Q: The target is the C-terminal domain of human glutathione S-transferase P: DQQEAALVDMVNDGVEDLRCKYISLIYTNYEAGKDDYVKALPGQLKPFETLLSQNQGGKTFIVGDQISFADYNLLDLLLIHEVLAPGCLDAFPLLSAYVGRLSARPKLKAFLASPEYVNLPI

The starting antibody Fv is: VH: QVQLVQSGAEVKKPGASVKVSCKAFGYTFTYYFIHWVRQAPGQGLEWVGWIRPKYGLTNYAQKFQGRVTMTRDTSISTAYMELSRLRSDDTAVYYCARQAGALPGLIALDYWGQGTMVTVSS VL: DIQMTQSPSSVSASVGDRVTIACRASQSIYIFLNWYQQRPGKAPQLLIYAASILQSGVPSRFSGSGSGTDFTLTINSLQPEDFATYYCQQGVGGIVTFGGGTKLEIK

The predicted pose of the binder on its target:
Amino acid sequence: DQQEAALVDMVNDGVEDLRCKYISLIYTNYEAGKDDYVKALPGQLKPFETLLSQNQGGKTFIVGDQISFADYNLLDLLLIHEVLAPGCLDAFPLLSAYVGRLSARPKLKAFLASPEYVNLPI
Amino acid sequence: QVQLVQSGAEVKKPGASVKVSCKAFGYTFTYYFIHWVRQAPGQGLEWVGWIRPKYGLTNYAQKFQGRVTMTRDTSISTAYMELSRLRSDDTAVYYCARQAGALPGLIALDYWGQGTMVTVSS
Amino acid sequence: DIQMTQSPSSVSASVGDRVTIACRASQSIYIFLNWYQQRPGKAPQLLIYAASILQSGVPSRFSGSGSGTDFTLTINSLQPEDFATYYCQQGVGGIVTFGGGTKLEIK
């Protein structure tokens, strides 16, 4: 519905905000900036844990009871951050379970490999 | 201290399969990708593929699609590479290596196993 | 796949010399280029990552530079333990390719 669509857009904006900070780390000097970025990361991730907890206890999707682009976007963000900072989801049980649950879906695996979503040049 | 310890040398006939193990010590096994890289005698390094132990996700070099299977057992912190339908040109030292926690596109291999010689001869 | 071309394939040098090794990518890889050292009979060891950052424990006589498609490894004041084979490597898009290697031999 309209309120769910608006919420999906808001989540996507939040995901893109963190993604922009991640990309900025790449361009500003990874060596000098990584420690501070990783130190701040729990505070950047906590809003997503909170949002997940507010939707059916975090056992479904980020918004509503149907998968949306916001889930694909958030999943990718979390996966790249686990590469950058191994174990970064350990303090976030809902996000951790969410990543495991969604990563097992065959359709989602195909999407994450698609040219329309992810291609890590940088 | 981080260490990867591989299984011993193997001698195989053409057409057989080989399974090489790589046991991880000194870090949380599920936090880091494991790559497999081979080196034929007197030749350069050739990437075979990677496994993401937390999720069991894999990616193989095109040359090995259909002949290689990478698996892991997280309860004993061990990764495996199985190569089937062996040919004489599969004779090589096979290394496992850990991907450092870094940007996804970087793929820096910071710790390497000692190598496993696989010899395929009639 | 992104092709990595190293040059030269081998080089002869003396202790104390300055040596440079080039690596070229077939398309831009930004700074996502790593260098490895492999001594005879041993596994490769990570030397430099992200084009220019020295791995912990690597002597300061090693340096790396470059971005985009062209990269250089430099060894200042060559030491006996530096005679080895050097490889560049990239992994953009989750697909890893290595350069062909440069064998550094004692003159």

A: Every structure and effect described here comes from a prediction model, and none has been measured.

Q: With each chain numbered sequentially, H: and L: marking the antibody's heavy and light chains and target residues unprefixed, what does H:P104L do?

A: Its predicted effect is strongly negative. In the parent, the best design so far, this CDR-H3 proline rests against target Y22 and V83. With leucine, the antibody cannot be placed reliably. Proline restricts the backbone, so this version of the loop may depend on that stiffness.

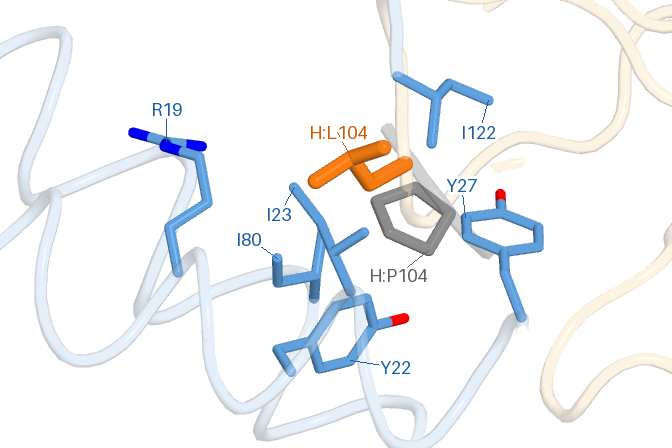
H:P104L is shown with the parent overlaid on the new pose, the old side chain gray, the new one orange, and target residues including Y22, Y27 and I80 blue. Dashes in these pictures mark polar contacts in a single prediction; the text follows the consensus of the predictions, so the two can differ.

Q: What about H:Y31D/H:R52Y/H:G101S/L:Y30G?

A: The predicted effect is large and negative. In the parent, H:Y31 hydrogen-bonds to target D90 and H:R52 to the L79 backbone, while H:G101 grazes the patch around P86 and L:Y30 leans on Y27. The variant has no dependable pose, and the blame cannot be divided among the four mutations.

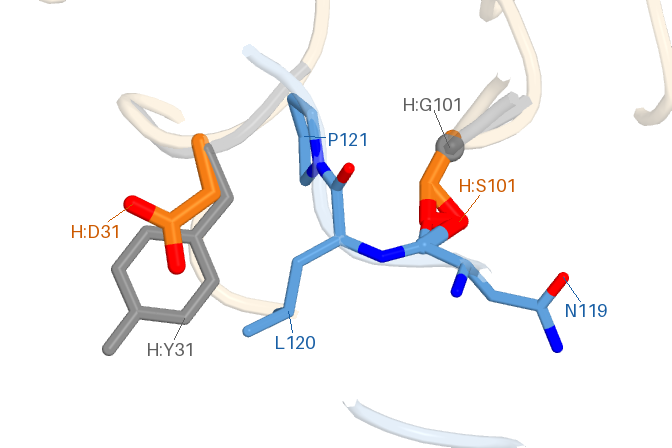
H:G101S and H:Y31D appear with target N119, L120 and P121, the parent overlaid on the new pose.

Q: And H:R52W/H:K54R/H:P104F/L:Y30G?

A: Strongly negative, by prediction. Arginine keeps the charge that H:K54 pairs with target E82, but the other mutations replace the residues touching L79, Y22, V83 and Y27. Two new aromatic rings could be hard to accommodate, though the complex is too uncertain to show it.

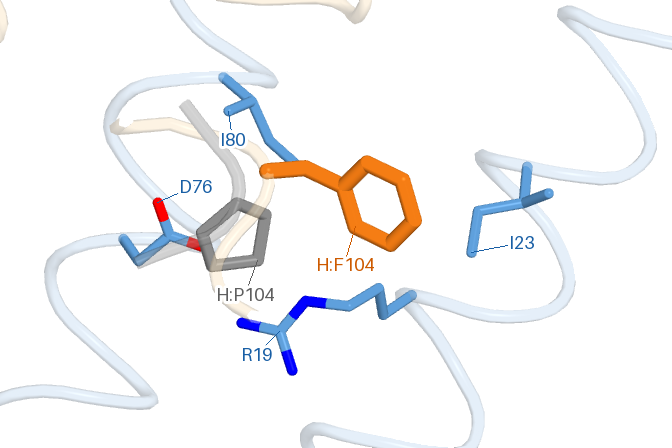
H:P104F is drawn with target R19, I23, D76 and I80, the parent superimposed on the new pose.

Q: How does H:Y31N/H:Y55K/H:G101W/H:P104W fare?

A: It has a large negative predicted effect. The parent's H:Y55, in CDR-H2, lies against target L79, V99 and G100 and hydrogen-bonds to E82. The variant gives up that ring and the one at H:Y31 while adding two bulky tryptophans to CDR-H3. No trustworthy arrangement emerges to suggest which matters most.

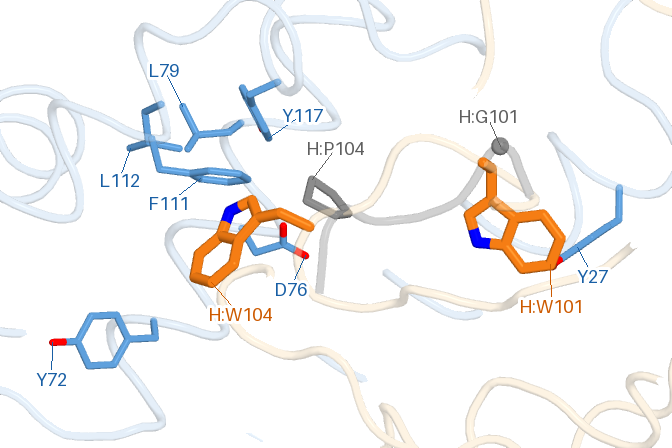
H:P104W and H:G101W are shown with target Y27, Y72, L79 and F111, the parent laid onto the new pose.

Q: What happens with L:Y49M?

A: The predicted effect is sharply negative. This framework tyrosine has no consistent contact with the target, yet methionine leaves the pose unresolved. The contacts do not explain that; perhaps the ring supports neighboring loops.

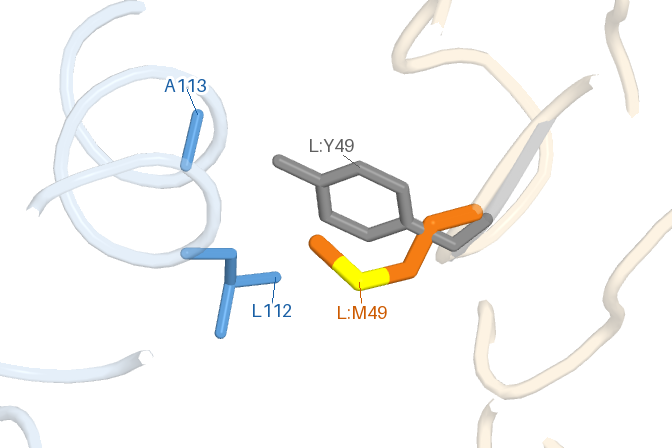
L:Y49M appears with target L112 and A113, the parent overlaid on the new pose.

Q: What about H:A102G/H:L103P?

A: The predicted effect is strongly positive, and this variant becomes the parent. H:A102 only brushes the target, whereas glycine forms backbone-to-backbone hydrogen bonds with V83 and L84. Next door, proline keeps leucine's contact with target Y30 and adds I26. Losing a methyl group plausibly lets CDR-H3 approach the end of the target helix while proline steadies the turn, but the credit belongs to the pair.

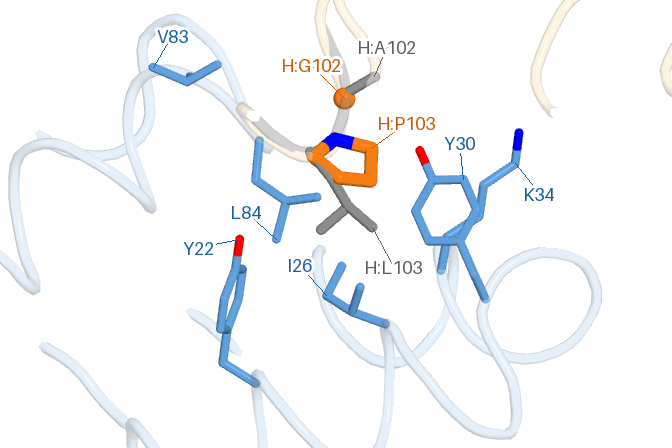
H:A102G and H:L103P are shown among target I26, Y30, V83 and L84.

Q: On that parent, what does H:Y31D/H:R52Y/H:P103L/L:Y30G do?

A: Its predicted effect is strongly negative. H:D31 loses the hydrogen bond to target D90 and puts a like charge beside it. H:Y52 bonds to E82 in place of arginine's bond to L79, H:L103 holds target Y30 but drops I26, and L:G30 lets go of Y27. The bond from H:G102 to V83 also disappears. These losses may add up.

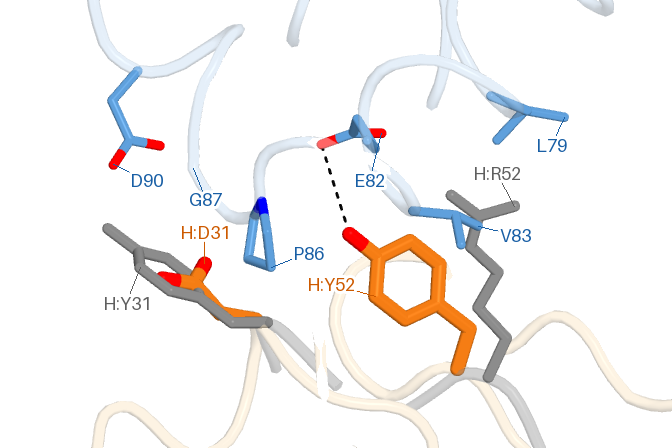
H:Y31D and H:R52Y are drawn with target L79, E82, P86 and D90.

Q: And H:Y31D/H:G102D/L:Y30K/L:G93H?

A: Again the predicted effect is large and negative. H:D102 gains a salt bridge to target K34 and a hydrogen bond to Y30, but loses both of glycine's backbone bonds. H:D31, L:K30 and L:H93 all touch the target, yet the hydrogen bonds to D90, Y27 and N119 are gone, and the pose shifts. The new charge pair apparently cannot compensate.

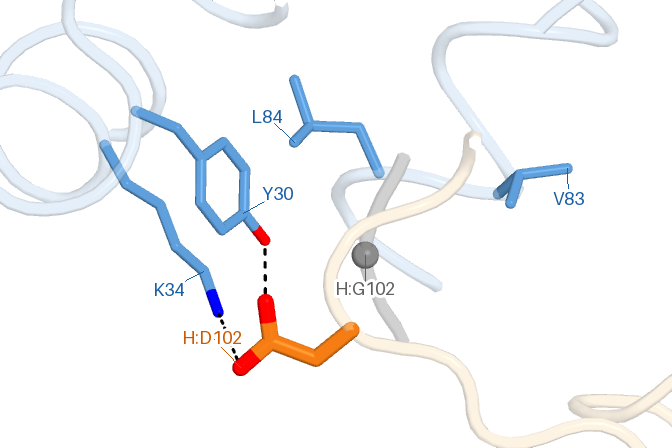
H:G102D is shown with target Y30, K34, V83 and L84.

Q: How does H:P103L/H:A108L/L:Y30G/L:G93H compare?

A: It comes out negative in the prediction. H:L103 still reaches target I26 and Y30, and H:L108, like the alanine, makes no lasting contact. L:G30 loses Y27, and L:H93 trades a backbone bond with N119 for contact with V118. The antibody shifts, with H:G102 losing L84 and H:P104 losing I80 and V83, so poorer seating of CDR-H3 may be the cost.

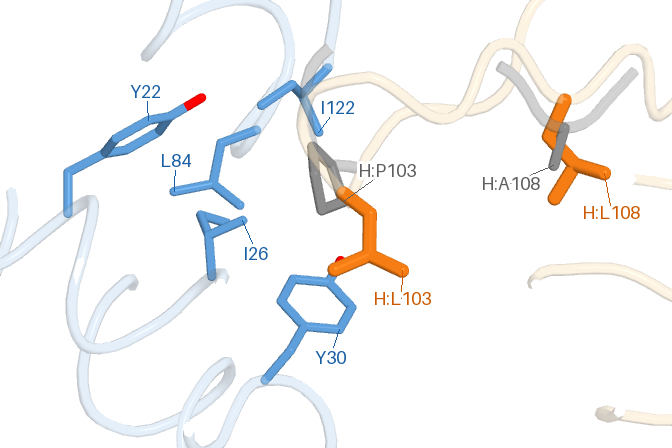
H:P103L and H:A108L appear with target Y22, I26, Y30 and L84.

Q: What comes of H:Y31D/H:K54R/H:G101S/L:Y30G?

A: The predicted effect is about neutral, so the parent stays. H:R54 preserves the salt bridge to target E82, and H:S101 settles against P86. H:D31 keeps only P86, L:G30 loses Y27, and H:G102 loses its bond to L84. The two tyrosines therefore look dispensable in this combination, which cautions against blaming them alone for earlier setbacks.

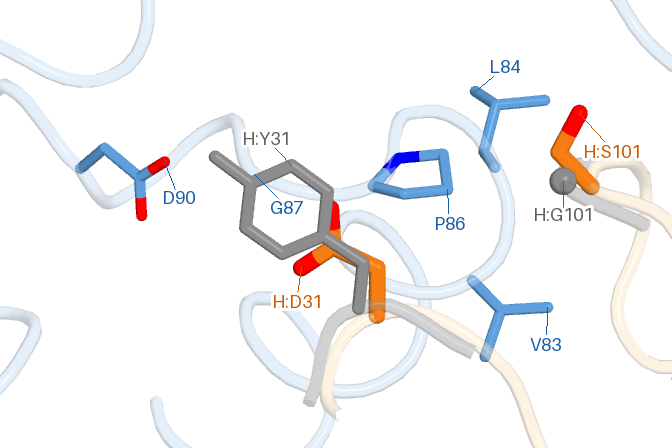
H:Y31D and H:G101S are drawn with target V83, L84, P86 and D90.

Q: And H:G102V by itself?

A: The predicted effect is probably negative. Valine keeps the backbone bond to target V83 but not the one to L84. Its branched side chain may hinder a close approach, although contacts gained elsewhere, such as H:P103 with L84, blur the picture.

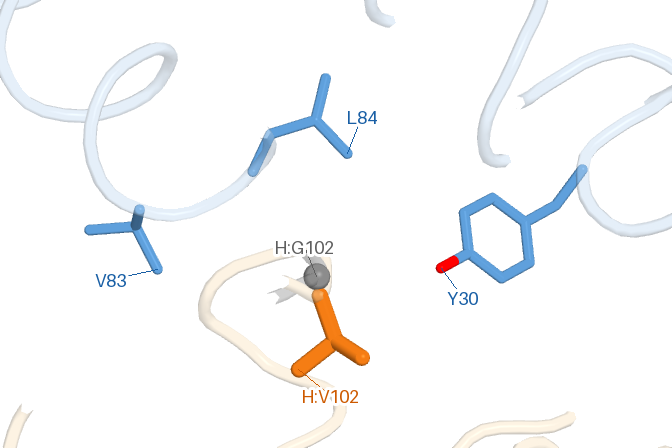
H:G102V is shown beside target Y30, V83 and L84.

Q: What does H:G101P/H:G105P/H:A108P/L:I53N do?

A: It has a slightly positive predicted effect, and all four mutations carry forward. Where the glycines only skim the target, H:P101 rests on P86 and H:P105 on I122. H:P108 makes no steady contact, L:N53 in CDR-L2 draws back from E31, and H:G102 loses its bond to L84. A stiffer CDR-H3 with more nonpolar surface may narrowly outweigh those losses.

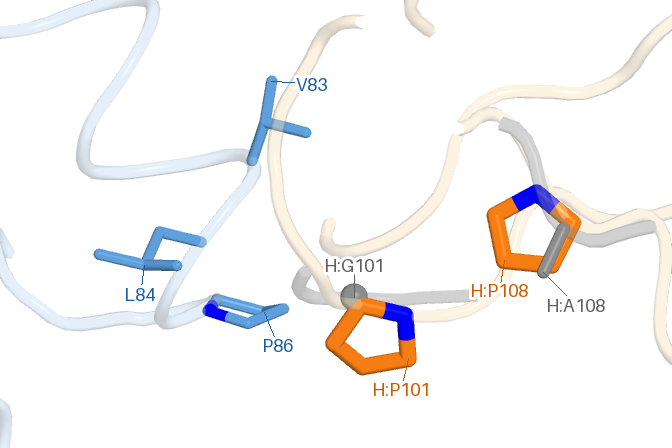
H:G101P and H:A108P appear with target V83, L84 and P86.

Q: What about H:F33N?

A: The predicted effect is positive, making this the new parent. The CDR-H1 phenylalanine sits against target V83, while asparagine has no stable target contact, so the contacts do not account for the gain. A smaller residue might leave the neighboring loops more room.

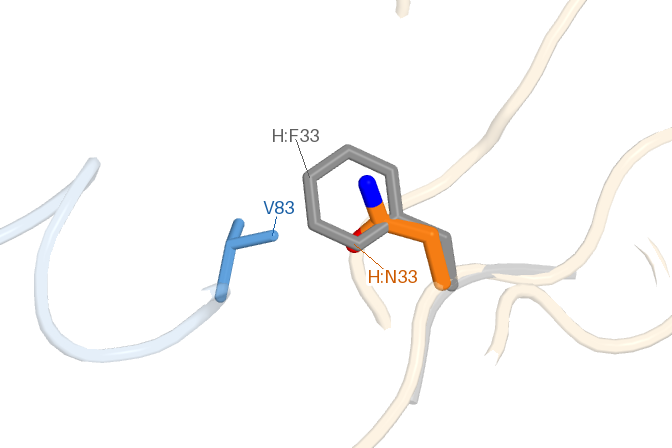
H:F33N is drawn with target V83.

Q: How does H:R52W fare?

A: Here the predicted effect is negative. Tryptophan spreads over target L79, E82 and V83 but lacks arginine's hydrogen bond to the L79 backbone. Its neighbors rearrange: H:L57 moves from L79 to K109, and H:Y55 loses S103. The rigid ring may crowd CDR-H2 despite touching more residues itself.

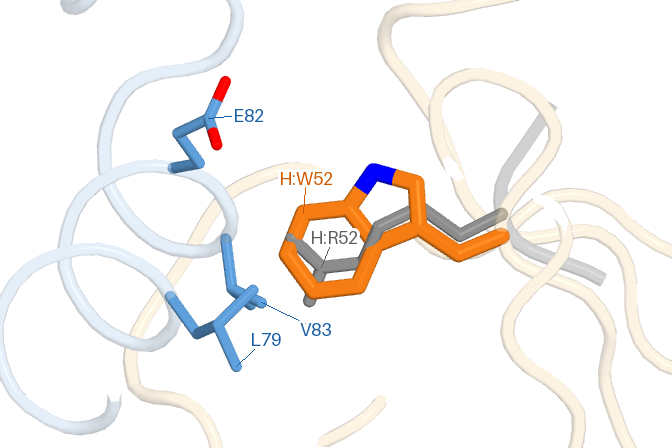
H:R52W is shown with target L79, E82 and V83.

Q: And H:Y55K/H:P101W?

A: A strongly negative effect is predicted. In the parent, H:Y55 contacts target L79, V99, G100 and S103 and hydrogen-bonds to E82, while H:P101 meets P86. The variant finds no reliable placement. Lysine could in principle pair with E82 but has no broad, flat face, and tryptophan may be too big beside P86. Either could be responsible.

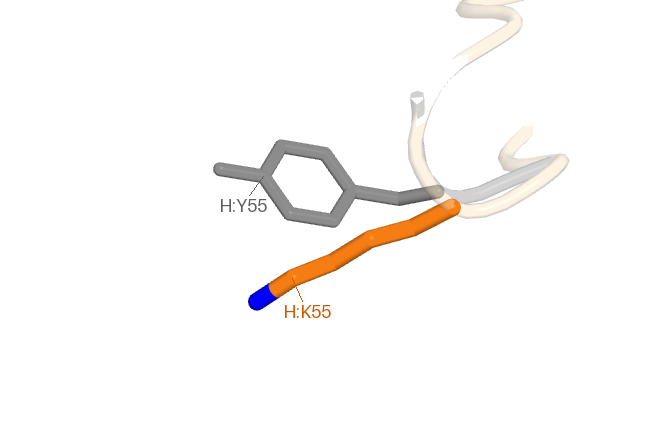
H:Y55K is shown with the parent overlaid on the new pose and no target residue near enough to draw.

Q: What happens with H:P101V/H:G102F?

A: The predicted effect is heavily negative. These mutations replace the proline against target P86 and the glycine bonded to the V83 backbone, and the resulting pose is too doubtful to read. Bulk at H:G102 may obstruct that close approach, as valine there suggests, but the loss of proline could also contribute.

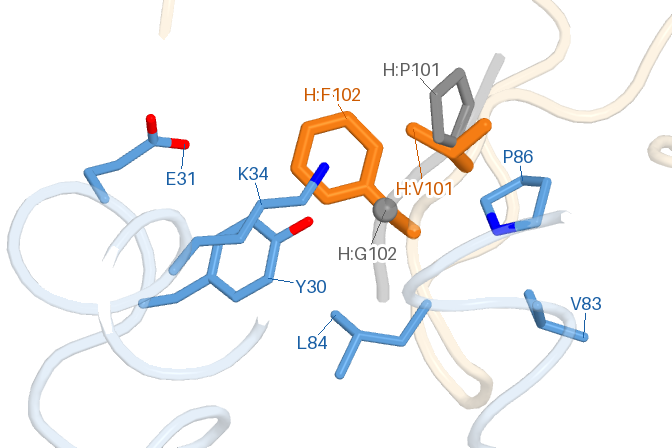
H:P101V and H:G102F appear with target Y30, K34, V83 and P86.

Q: What about H:R52L/H:P104L?

A: The prediction is essentially neutral, and the parent is kept. H:L52 leaves target L79 for I122. H:L104 retains I80 and V83, adds L120 and I122, and makes a backbone hydrogen bond to Y22. H:N33 also picks up I122, while H:P105 loses it and I26. H:P104L is thus tolerated here, unlike in the starting design, perhaps because other prolines now brace the loop or because H:R52L compensates.

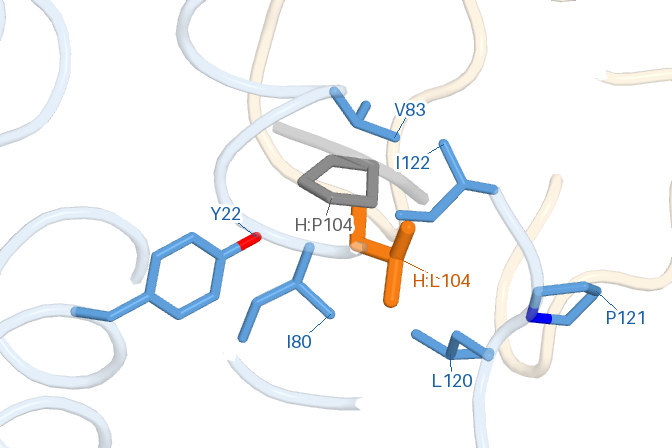
H:P104L is drawn among target Y22, I80, V83, L120 and I122.

Q: How does H:Y55V/H:P103W compare?

A: Its predicted effect is large and negative. Valine has neither the reach of H:Y55 nor a hydroxyl to offer target E82, and tryptophan replaces the compact proline against I26 and Y30. With no credible pose, both remain possible causes.

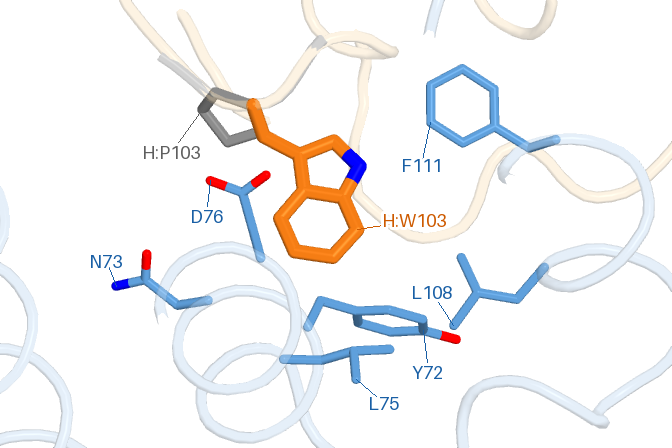
H:P103W appears with target Y72, L75, D76 and F111, the parent superimposed on the new pose.

Q: And H:Y55K/L:N53A?

A: The predicted effect is strongly negative. The complex is poorly defined, so new contacts cannot be assigned. Since L:N53 only grazes target E31, losing the extensive contacts of H:Y55 is the likelier cause. That fits every variant replacing this tyrosine, though none changes it alone.

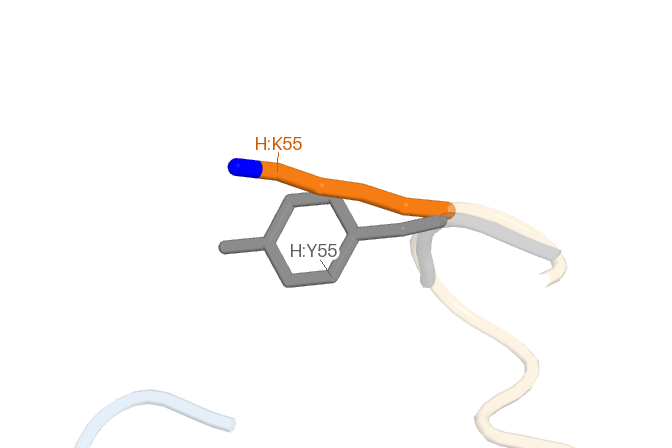
H:Y55K is drawn with the parent laid onto the new pose, without any target residue in range.

Q: Which design ranks highest overall?

A: The one carrying H:F33N/H:G101P/H:A102G/H:L103P/H:G105P/H:A108P/L:I53N. Relative to the start, the predicted effect is strongly positive, and its interface is modelled with confidence. Its sequence is: VH: QVQLVQSGAEVKKPGASVKVSCKAFGYTFTYYNIHWVRQAPGQGLEWVGWIRPKYGLTNYAQKFQGRVTMTRDTSISTAYMELSRLRSDDTAVYYCARQAPGPPPLIPLDYWGQGTMVTVSS VL: DIQMTQSPSSVSASVGDRVTIACRASQSIYIFLNWYQQRPGKAPQLLIYAASNLQSGVPSRFSGSGSGTDFTLTINSLQPEDFATYYCQQGVGGIVTFGGGTKLEIK

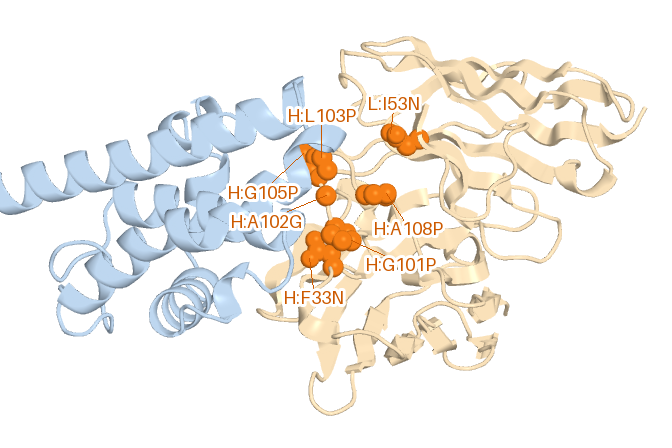
The whole final complex has the target in pale blue and the antibody in pale orange, with side chains that differ from the start as orange spheres.

Q: What does this target want from a binder?

A: The predictions favor a compact, proline-rich CDR-H3 against a largely nonpolar surface. H:G102 bonds to the backbone of target V83. Around it, H:P101 meets P86, H:P103 meets I26 and Y30, H:P104 covers Y22, I80 and V83, and H:P105 reaches I26 and I122.

In CDR-H2, they favor the ring and hydroxyl of H:Y55 between target L79, E82 and the helix carrying V99 to S103. A positive side chain at H:K54 pairs with E82, and H:R52 bonds to the L79 backbone, although leucine is tolerated there together with H:P104L. H:N33 is preferred to phenylalanine. H:Y31 and L:Y30 add aromatic contacts and hydrogen bonds, but are replaceable in at least one combination.

They disfavor tryptophan at H:R52, methionine at framework L:Y49, and probably larger residues at H:G102. Every variant that replaces H:Y55 or puts a large aromatic anywhere from H:P101 to H:P104 also fares far worse, though always alongside other mutations.